User: What are the two sequences?

Model: The target is a T9SS type A sorting domain-containing protein from Chryseobacterium, possibly a single domain of it: MATGENRISNKSFVKNTSVENEIYFGVQSEVKIFSISGQLIKTASVRENGSLNVAELQKGIYFVTGIVNGKNVSEKVIKR

The starting design is an 86-residue minibinder: SSKKSSKESAKVVAKMLGIVDSIVDEFESFVNKGPSDDDVERAADRSADRFLDKINRIAEENPGISSKDYIRVIVIFMRKISKVLQ

Predicted complex (target, then binder):
Amino acid sequence: MATGENRISNKSFVKNTSVENEIYFGVQSEVKIFSISGQLIKTASVRENGSLNVAELQKGIYFVTGIVNGKNVSEKVIKR
Amino acid sequence: SSKKSSKESAKVVAKMLGIVDSIVDEFESFVNKGPSDDDVERAADRSADRFLDKINRIAEENPGISSKDYIRVIVIFMRKISKVLQ
Repeated sequence: MATGENRISNKSFVKNTSVENEIYFGVQSEVKIFSISGQLIKTASVRENGSLNVAELQKGIYFVTGIVNGKNVSEKVIKR
Repeated sequence: SSKKSSKESAKVVAKMLGIVDSIVDEFESFVNKGPSDDDVERAADRSADRFLDKINRIAEENPGISSKDYIRVIVIFMRKISKVLQ
């Protein structure tokens, strides 16, 4: 009973926070990707369970922003 | 409407910016102790996670904050973290 299944965090927005070629999304959203310096790198419209190609991005930390259920959300991704 | 709404949004942004400064100060203090590169990287990662957790909760509690203001807070955080890493 105490070992109940944990819920998978942030599954509703960004599915994979360690990224090689594509960021996978759990919901439809208009997303923005920012570099560690805060520069806007990319904007895109993604579908529920869709993806965004980021193979051309340099390795590093990026922030992905979007709207889920009418609320602003962000997720950190590490580009490998 | 806009004066009261703008005042409330400014208060929410100020709260978020206070969180930025608190987390960045803690990260900077850690970096100044001269940890290994791996430890710096892990600390930056934890700082970003704590930041996002806190501001996402505030954004949920304050759905009236504009996306523009929300994004500006994130950008400020990233710029400050990057400056510490330079």

User: Where do they meet?

Model: The binder's second and third helices lie across the target's strands, covering F34, F63 and the stretch from K71 to K76, and reach the loop around I36 and G38. Nonpolar binder residues gather at target F63, while binder D45 and D49 form salt bridges with target K76. All structures and outcomes here are computed predictions, plausible but untested by experiment. Each variant is compared with the reference, the best design up to that point.

User: What do F77Y and M78V do in helix 3?

Model: The variant ranks about level with the starting design, which remains the reference. Binder Y77 meets target F63 as phenylalanine does. V78 keeps methionine's contacts with target I36 and F63 and adds G38, but binder F51 loses F63. The gains and losses may cancel.

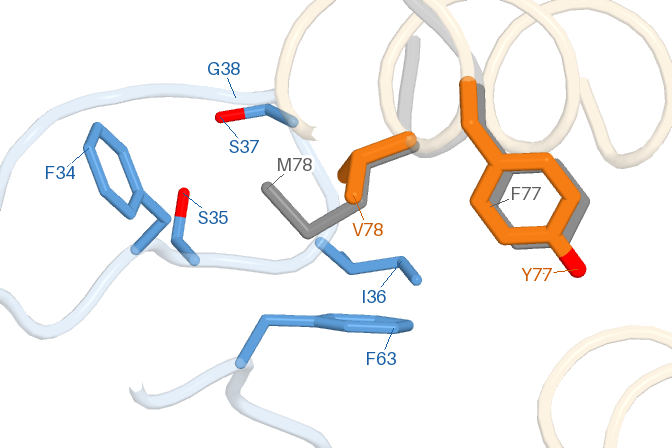
M78V and F77Y near target I36, G38 and F63, with old side chains in gray, new ones in orange and target residues in blue. Here and below, any dashes link polar atoms that lie close in one sampled model; the text counts only contacts that most of the models share.

User: How about A43K in helix 2 with M78L?

Model: This ranks far higher and becomes the reference. Binder position 43 has no lasting target contact with either side chain. L78 nestles against target I36, G38 and F63, and binder A59, I74 and S82 gain contacts as a few others fade. Leucine is nonpolar and suits a helix better than valine, so it is the likelier cause, though the swaps are not separated.

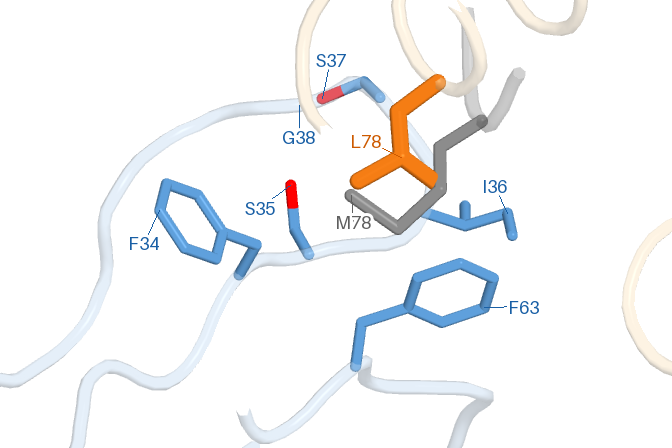
M78L beside the target's F34 to G38 stretch and F63.

User: And I71M?

Model: It ranks lower. Both side chains at binder position 71 touch target K32 and F34, so the contacts do not explain the drop. Methionine's greater flexibility may cost something without adding a partner.

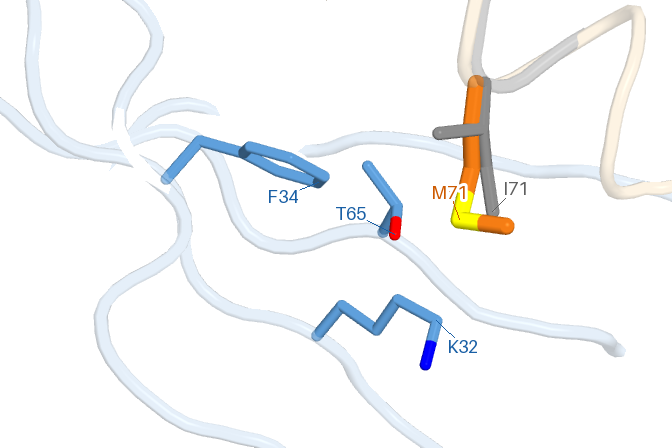
I71M with target K32, F34 and T65.

User: What happens with Y70N and I74T?

Model: Together they rank far lower. Binder Y70 lies along target N72 and V73 and hydrogen-bonds to S74, whereas N70 retains only N72. At binder position 74, threonine touches target F63 in place of isoleucine's contact with T65. Both swaps shrink the nonpolar surface facing the strands, a plausible reason for the fall.

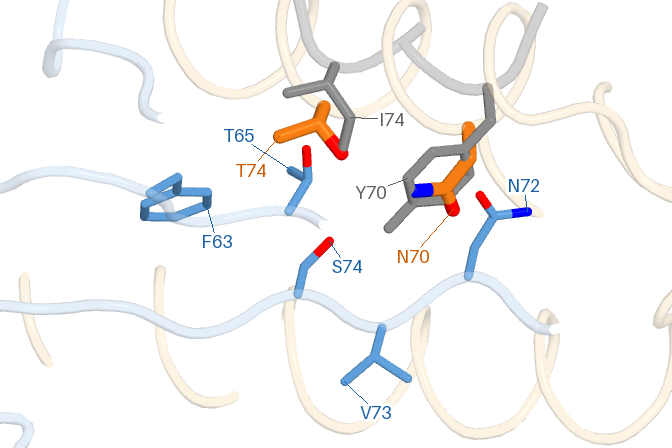
Y70N and I74T facing target F63, T65 and N72 to S74.

User: Where do A48G and F77I leave the design?

Model: They rank it lower. Binder A48 and F77 both touch target F63, but neither replacement holds a steady contact, and binder F51 loses that ring too. Thinner cover over F63 may be responsible, as may glycine's tendency to loosen a helix.

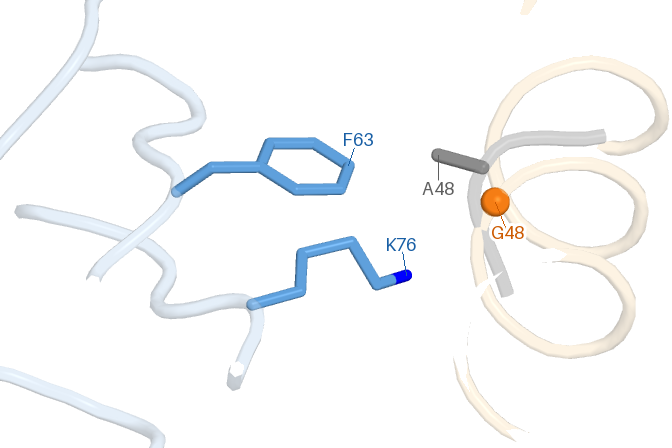
A48G near target F63 and K76.

User: What does L78N do?

Model: That swap alone ranks far lower. Binder N78 still touches target I36 and F63 and gains a hydrogen bond to the backbone of S35, but loses G38. Binder A59 and I65 also lose target N72. The new bond apparently cannot repay the cost of placing a polar amide among nonpolar groups.

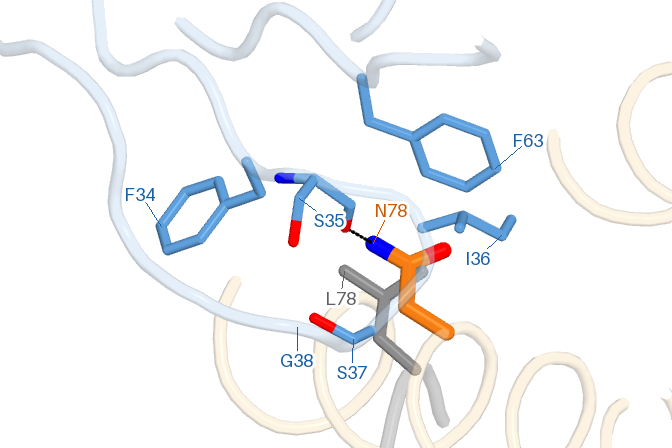
L78N with target S35, I36, G38 and F63.

User: What about L52W, in helix 2?

Model: The ranking is far lower. Binder L52 fits against target F63, S74, E75 and K76, while with tryptophan the model finds no reliable arrangement of the complex. The large ring may not fit here, but there are no trustworthy new contacts to check that against.

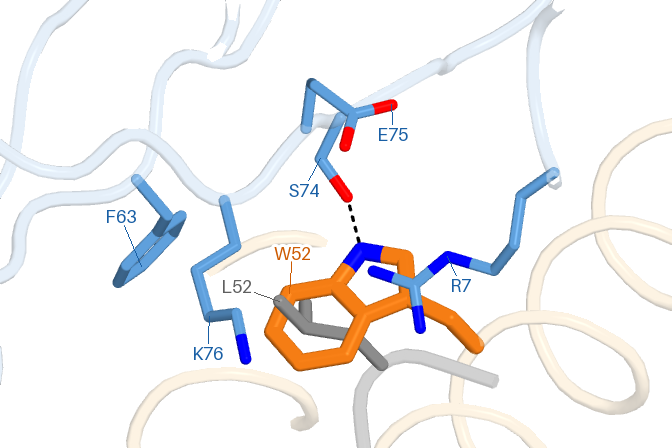
L52W with target R7, F63 and S74 to K76.

User: How does N56A with L78G fare?

Model: It ranks far below the reference. Binder A56 cannot make asparagine's hydrogen bond to the backbone of target S74, and G78 only grazes target I36 and F63. Binder A48 and F51 lose F63 as well. A polar anchor and a nonpolar one disappear together, so their shares of the drop are unclear.

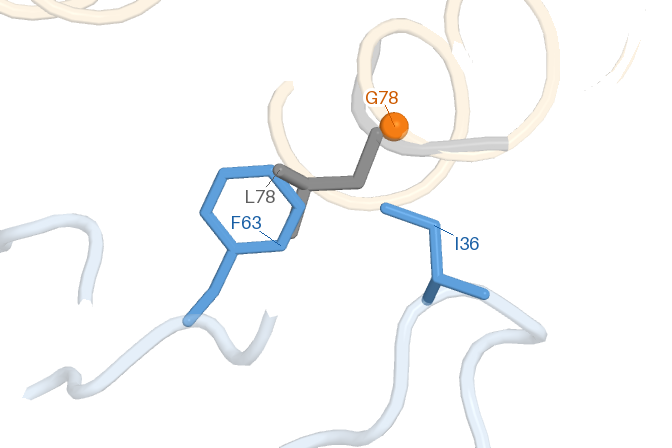
L78G near target I36 and F63, with the old binder overlaid on the new pose.

User: And F51W with L52H?

Model: This pair ranks far lower. Binder W51 keeps the contact with target F63. H52 hydrogen-bonds to target S74 and still touches E75, but gives up leucine's contacts with F63 and K76, and binder F77 loses F63. Trading nonpolar contact for hydrogen bonds seems a poor exchange here, although the bulkier W51 could contribute.

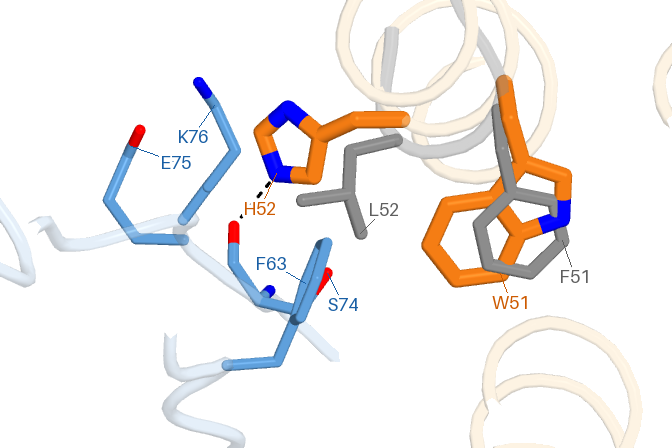
L52H and F51W around target F63 and S74 to K76.

User: What comes of L78W?

Model: Tryptophan ranks far lower there. Binder W78 keeps target I36 and F63 and reaches I61 instead of G38. Meanwhile binder A48, L52 and I74 lose target F63, S74 and T65, respectively. The ring probably nudges the helices out of place, suggesting that size matters as well as nonpolar character.

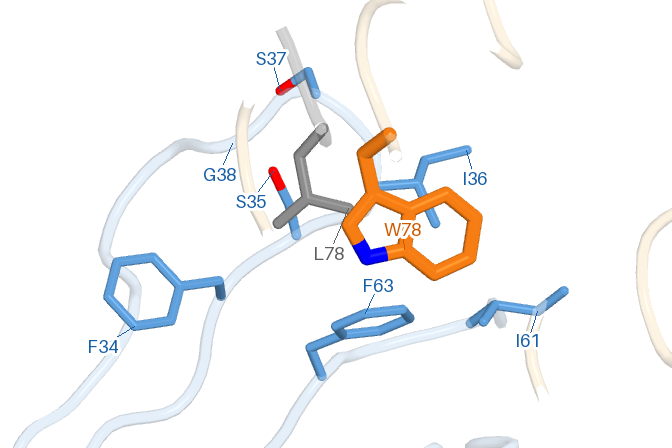
L78W among target I36, G38, I61 and F63.

User: What does A48Q do?

Model: It ranks higher and is the new reference. Binder Q48 keeps alanine's contact with target F63 and extends to K76, touching it and forming a hydrogen bond. Binder D45 also gains a hydrogen bond to K76 involving backbone. Glutamine seems suited to this border, with a carbon stem for the ring and a polar tip for the lysine.

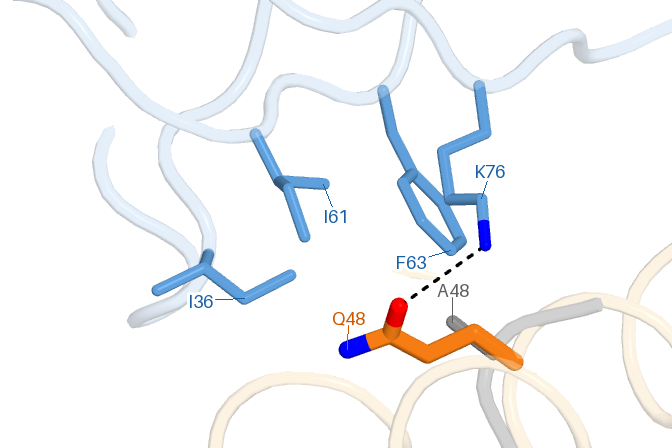
A48Q with target I36, I61, F63 and K76.

User: How about S82Y, late in helix 3?

Model: The rank is essentially unchanged, so the reference keeps serine. Either side chain at binder position 82 touches target S37. The larger ring finds no new partner, and binder F77 loses target F63 at no evident cost.

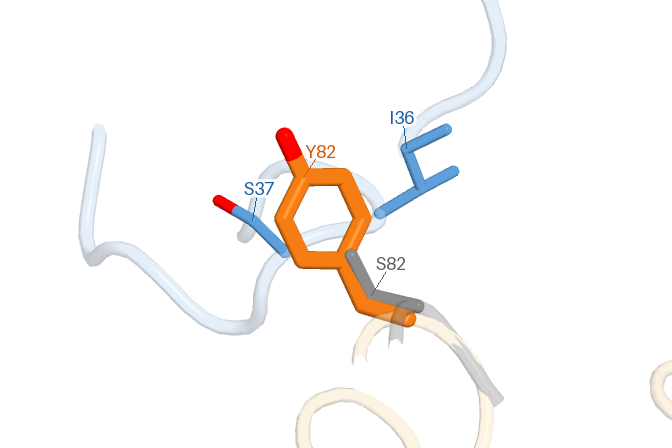
S82Y beside target I36 and S37.

User: What about S22A, Y70F, I71N and I74V together?

Model: The combination ranks higher, and all four swaps pass into the reference. Binder position 22, in helix 1, stays clear of the target. F70 gives up tyrosine's hydrogen bonds to target S74 but lies against T65, N72, V73 and S74. Binder N71 loses target K32, keeps F34 and hydrogen-bonds to T65. Binder V74 settles against target F63 and T65, where isoleucine by now only brushes F63 and S74.

No single swap can take the credit. Alongside the Y70N variant, though, this suggests that the ring at position 70 matters more than its hydrogen bonds.

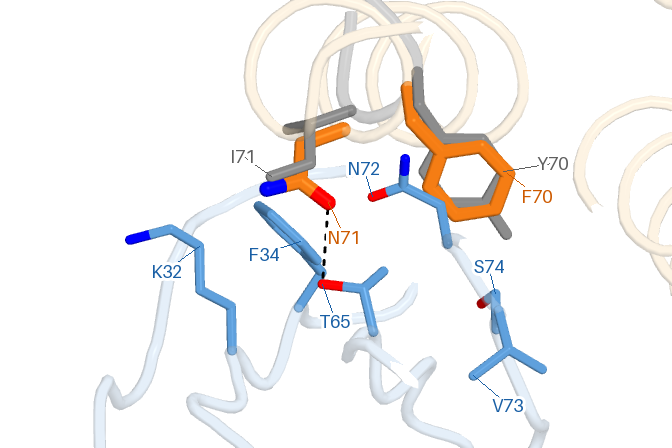
Y70F and I71N with target K32, F34, T65 and N72 to S74.

User: And D49N, S67H, N71Q and R79V?

Model: That set ranks far lower, and no dependable pose emerges. In the reference, binder D49 forms a salt bridge with target K76, S67 and N71 hydrogen-bond to target N72 and T65, and R79 skims the target loop. Removing the charge and enlarging the hydrogen-bonding side chains could disturb several anchors at once, but the cause cannot be singled out.

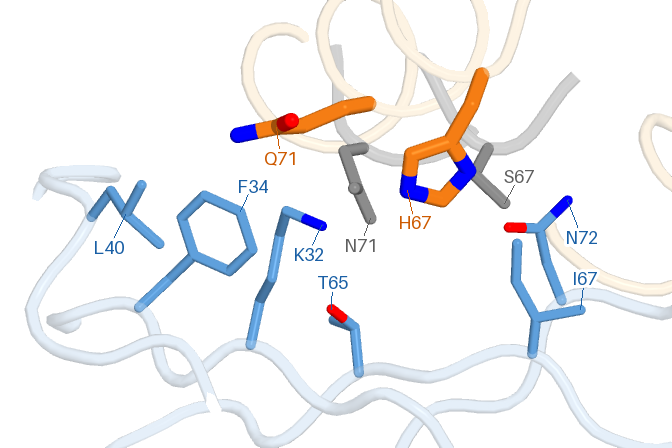
N71Q and S67H near target K32, F34, T65 and N72.

User: What happens with N71I and L78N?

Model: The variant ranks far lower. Binder I71 keeps target F34 but cannot hydrogen-bond to T65, and N78 retains only target F63, losing I36 and G38. Binder Q48 also loses its hydrogen bond to target K76. L78N alone causes a large drop in an earlier reference, so it is the stronger suspect.

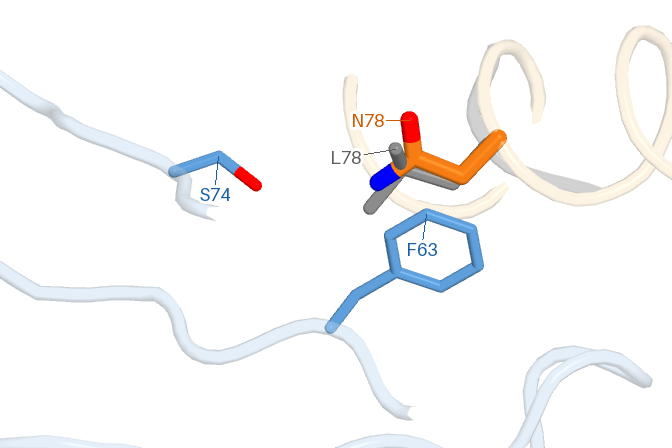
L78N near target F63 and S74, with the old binder superposed on the new pose.

User: What does S82Q do?

Model: It ranks about the same, and the reference stands. Binder S82 only brushes target I36 and S37, while glutamine makes fuller contact with S37. This edge of the site appears to count for little.

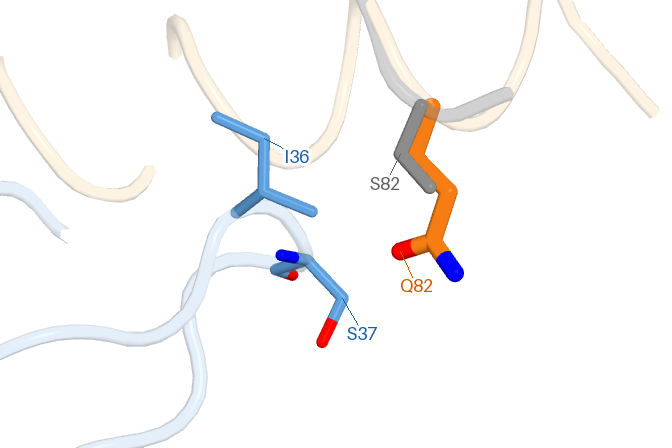
S82Q next to target I36 and S37.

User: Which design ranks highest overall?

Model: The one carrying S22A, A43K, A48Q, Y70F, I71N, I74V and M78L. It ranks far higher than the start and has a confidently predicted interface: SSKKSSKESAKVVAKMLGIVDAIVDEFESFVNKGPSDDDVERKADRSQDRFLDKINRIAEENPGISSKDFNRVVVIFLRKISKVLQ

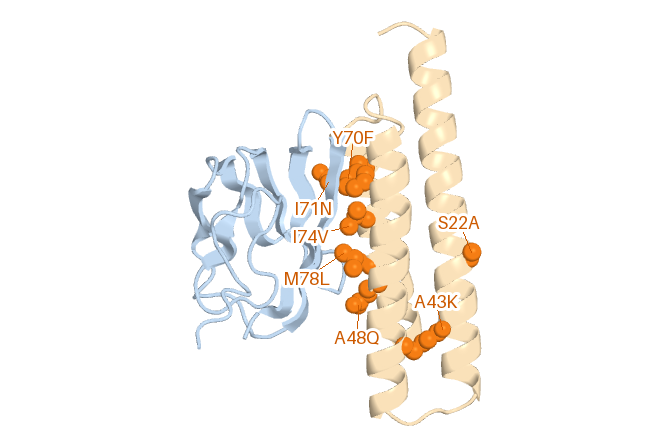
The final complex, with the target in pale blue, the binder in pale orange and side chains that differ from the start as orange spheres.

User: So what does this target want from a binder?

Model: The predictions favor close nonpolar cover over target F63 and the neighboring loop, with leucine at binder positions 52 and 78, supported by F51, V74 and F77. An aromatic ring at binder position 70 appears to suit the strand from target N72 to S74.

Around that core they favor well-placed polar groups. Binder Q48 has the clearest support, joining D45 and D49 at target K76. Binder N56, S67 and N71 hydrogen-bond to target S74, N72 and T65, though their individual worth is not isolated. Binder position 82 tolerates serine, tyrosine or glutamine.

The predictions disfavor tryptophan at binder positions 52 and 78, asparagine at 78 and methionine at 71. Combined swaps also warn against histidine at 52, asparagine at 70 and glycine at 48 or 78. A new hydrogen bond looks useful when it adds to the nonpolar fit, and a poor bargain when it displaces that fit.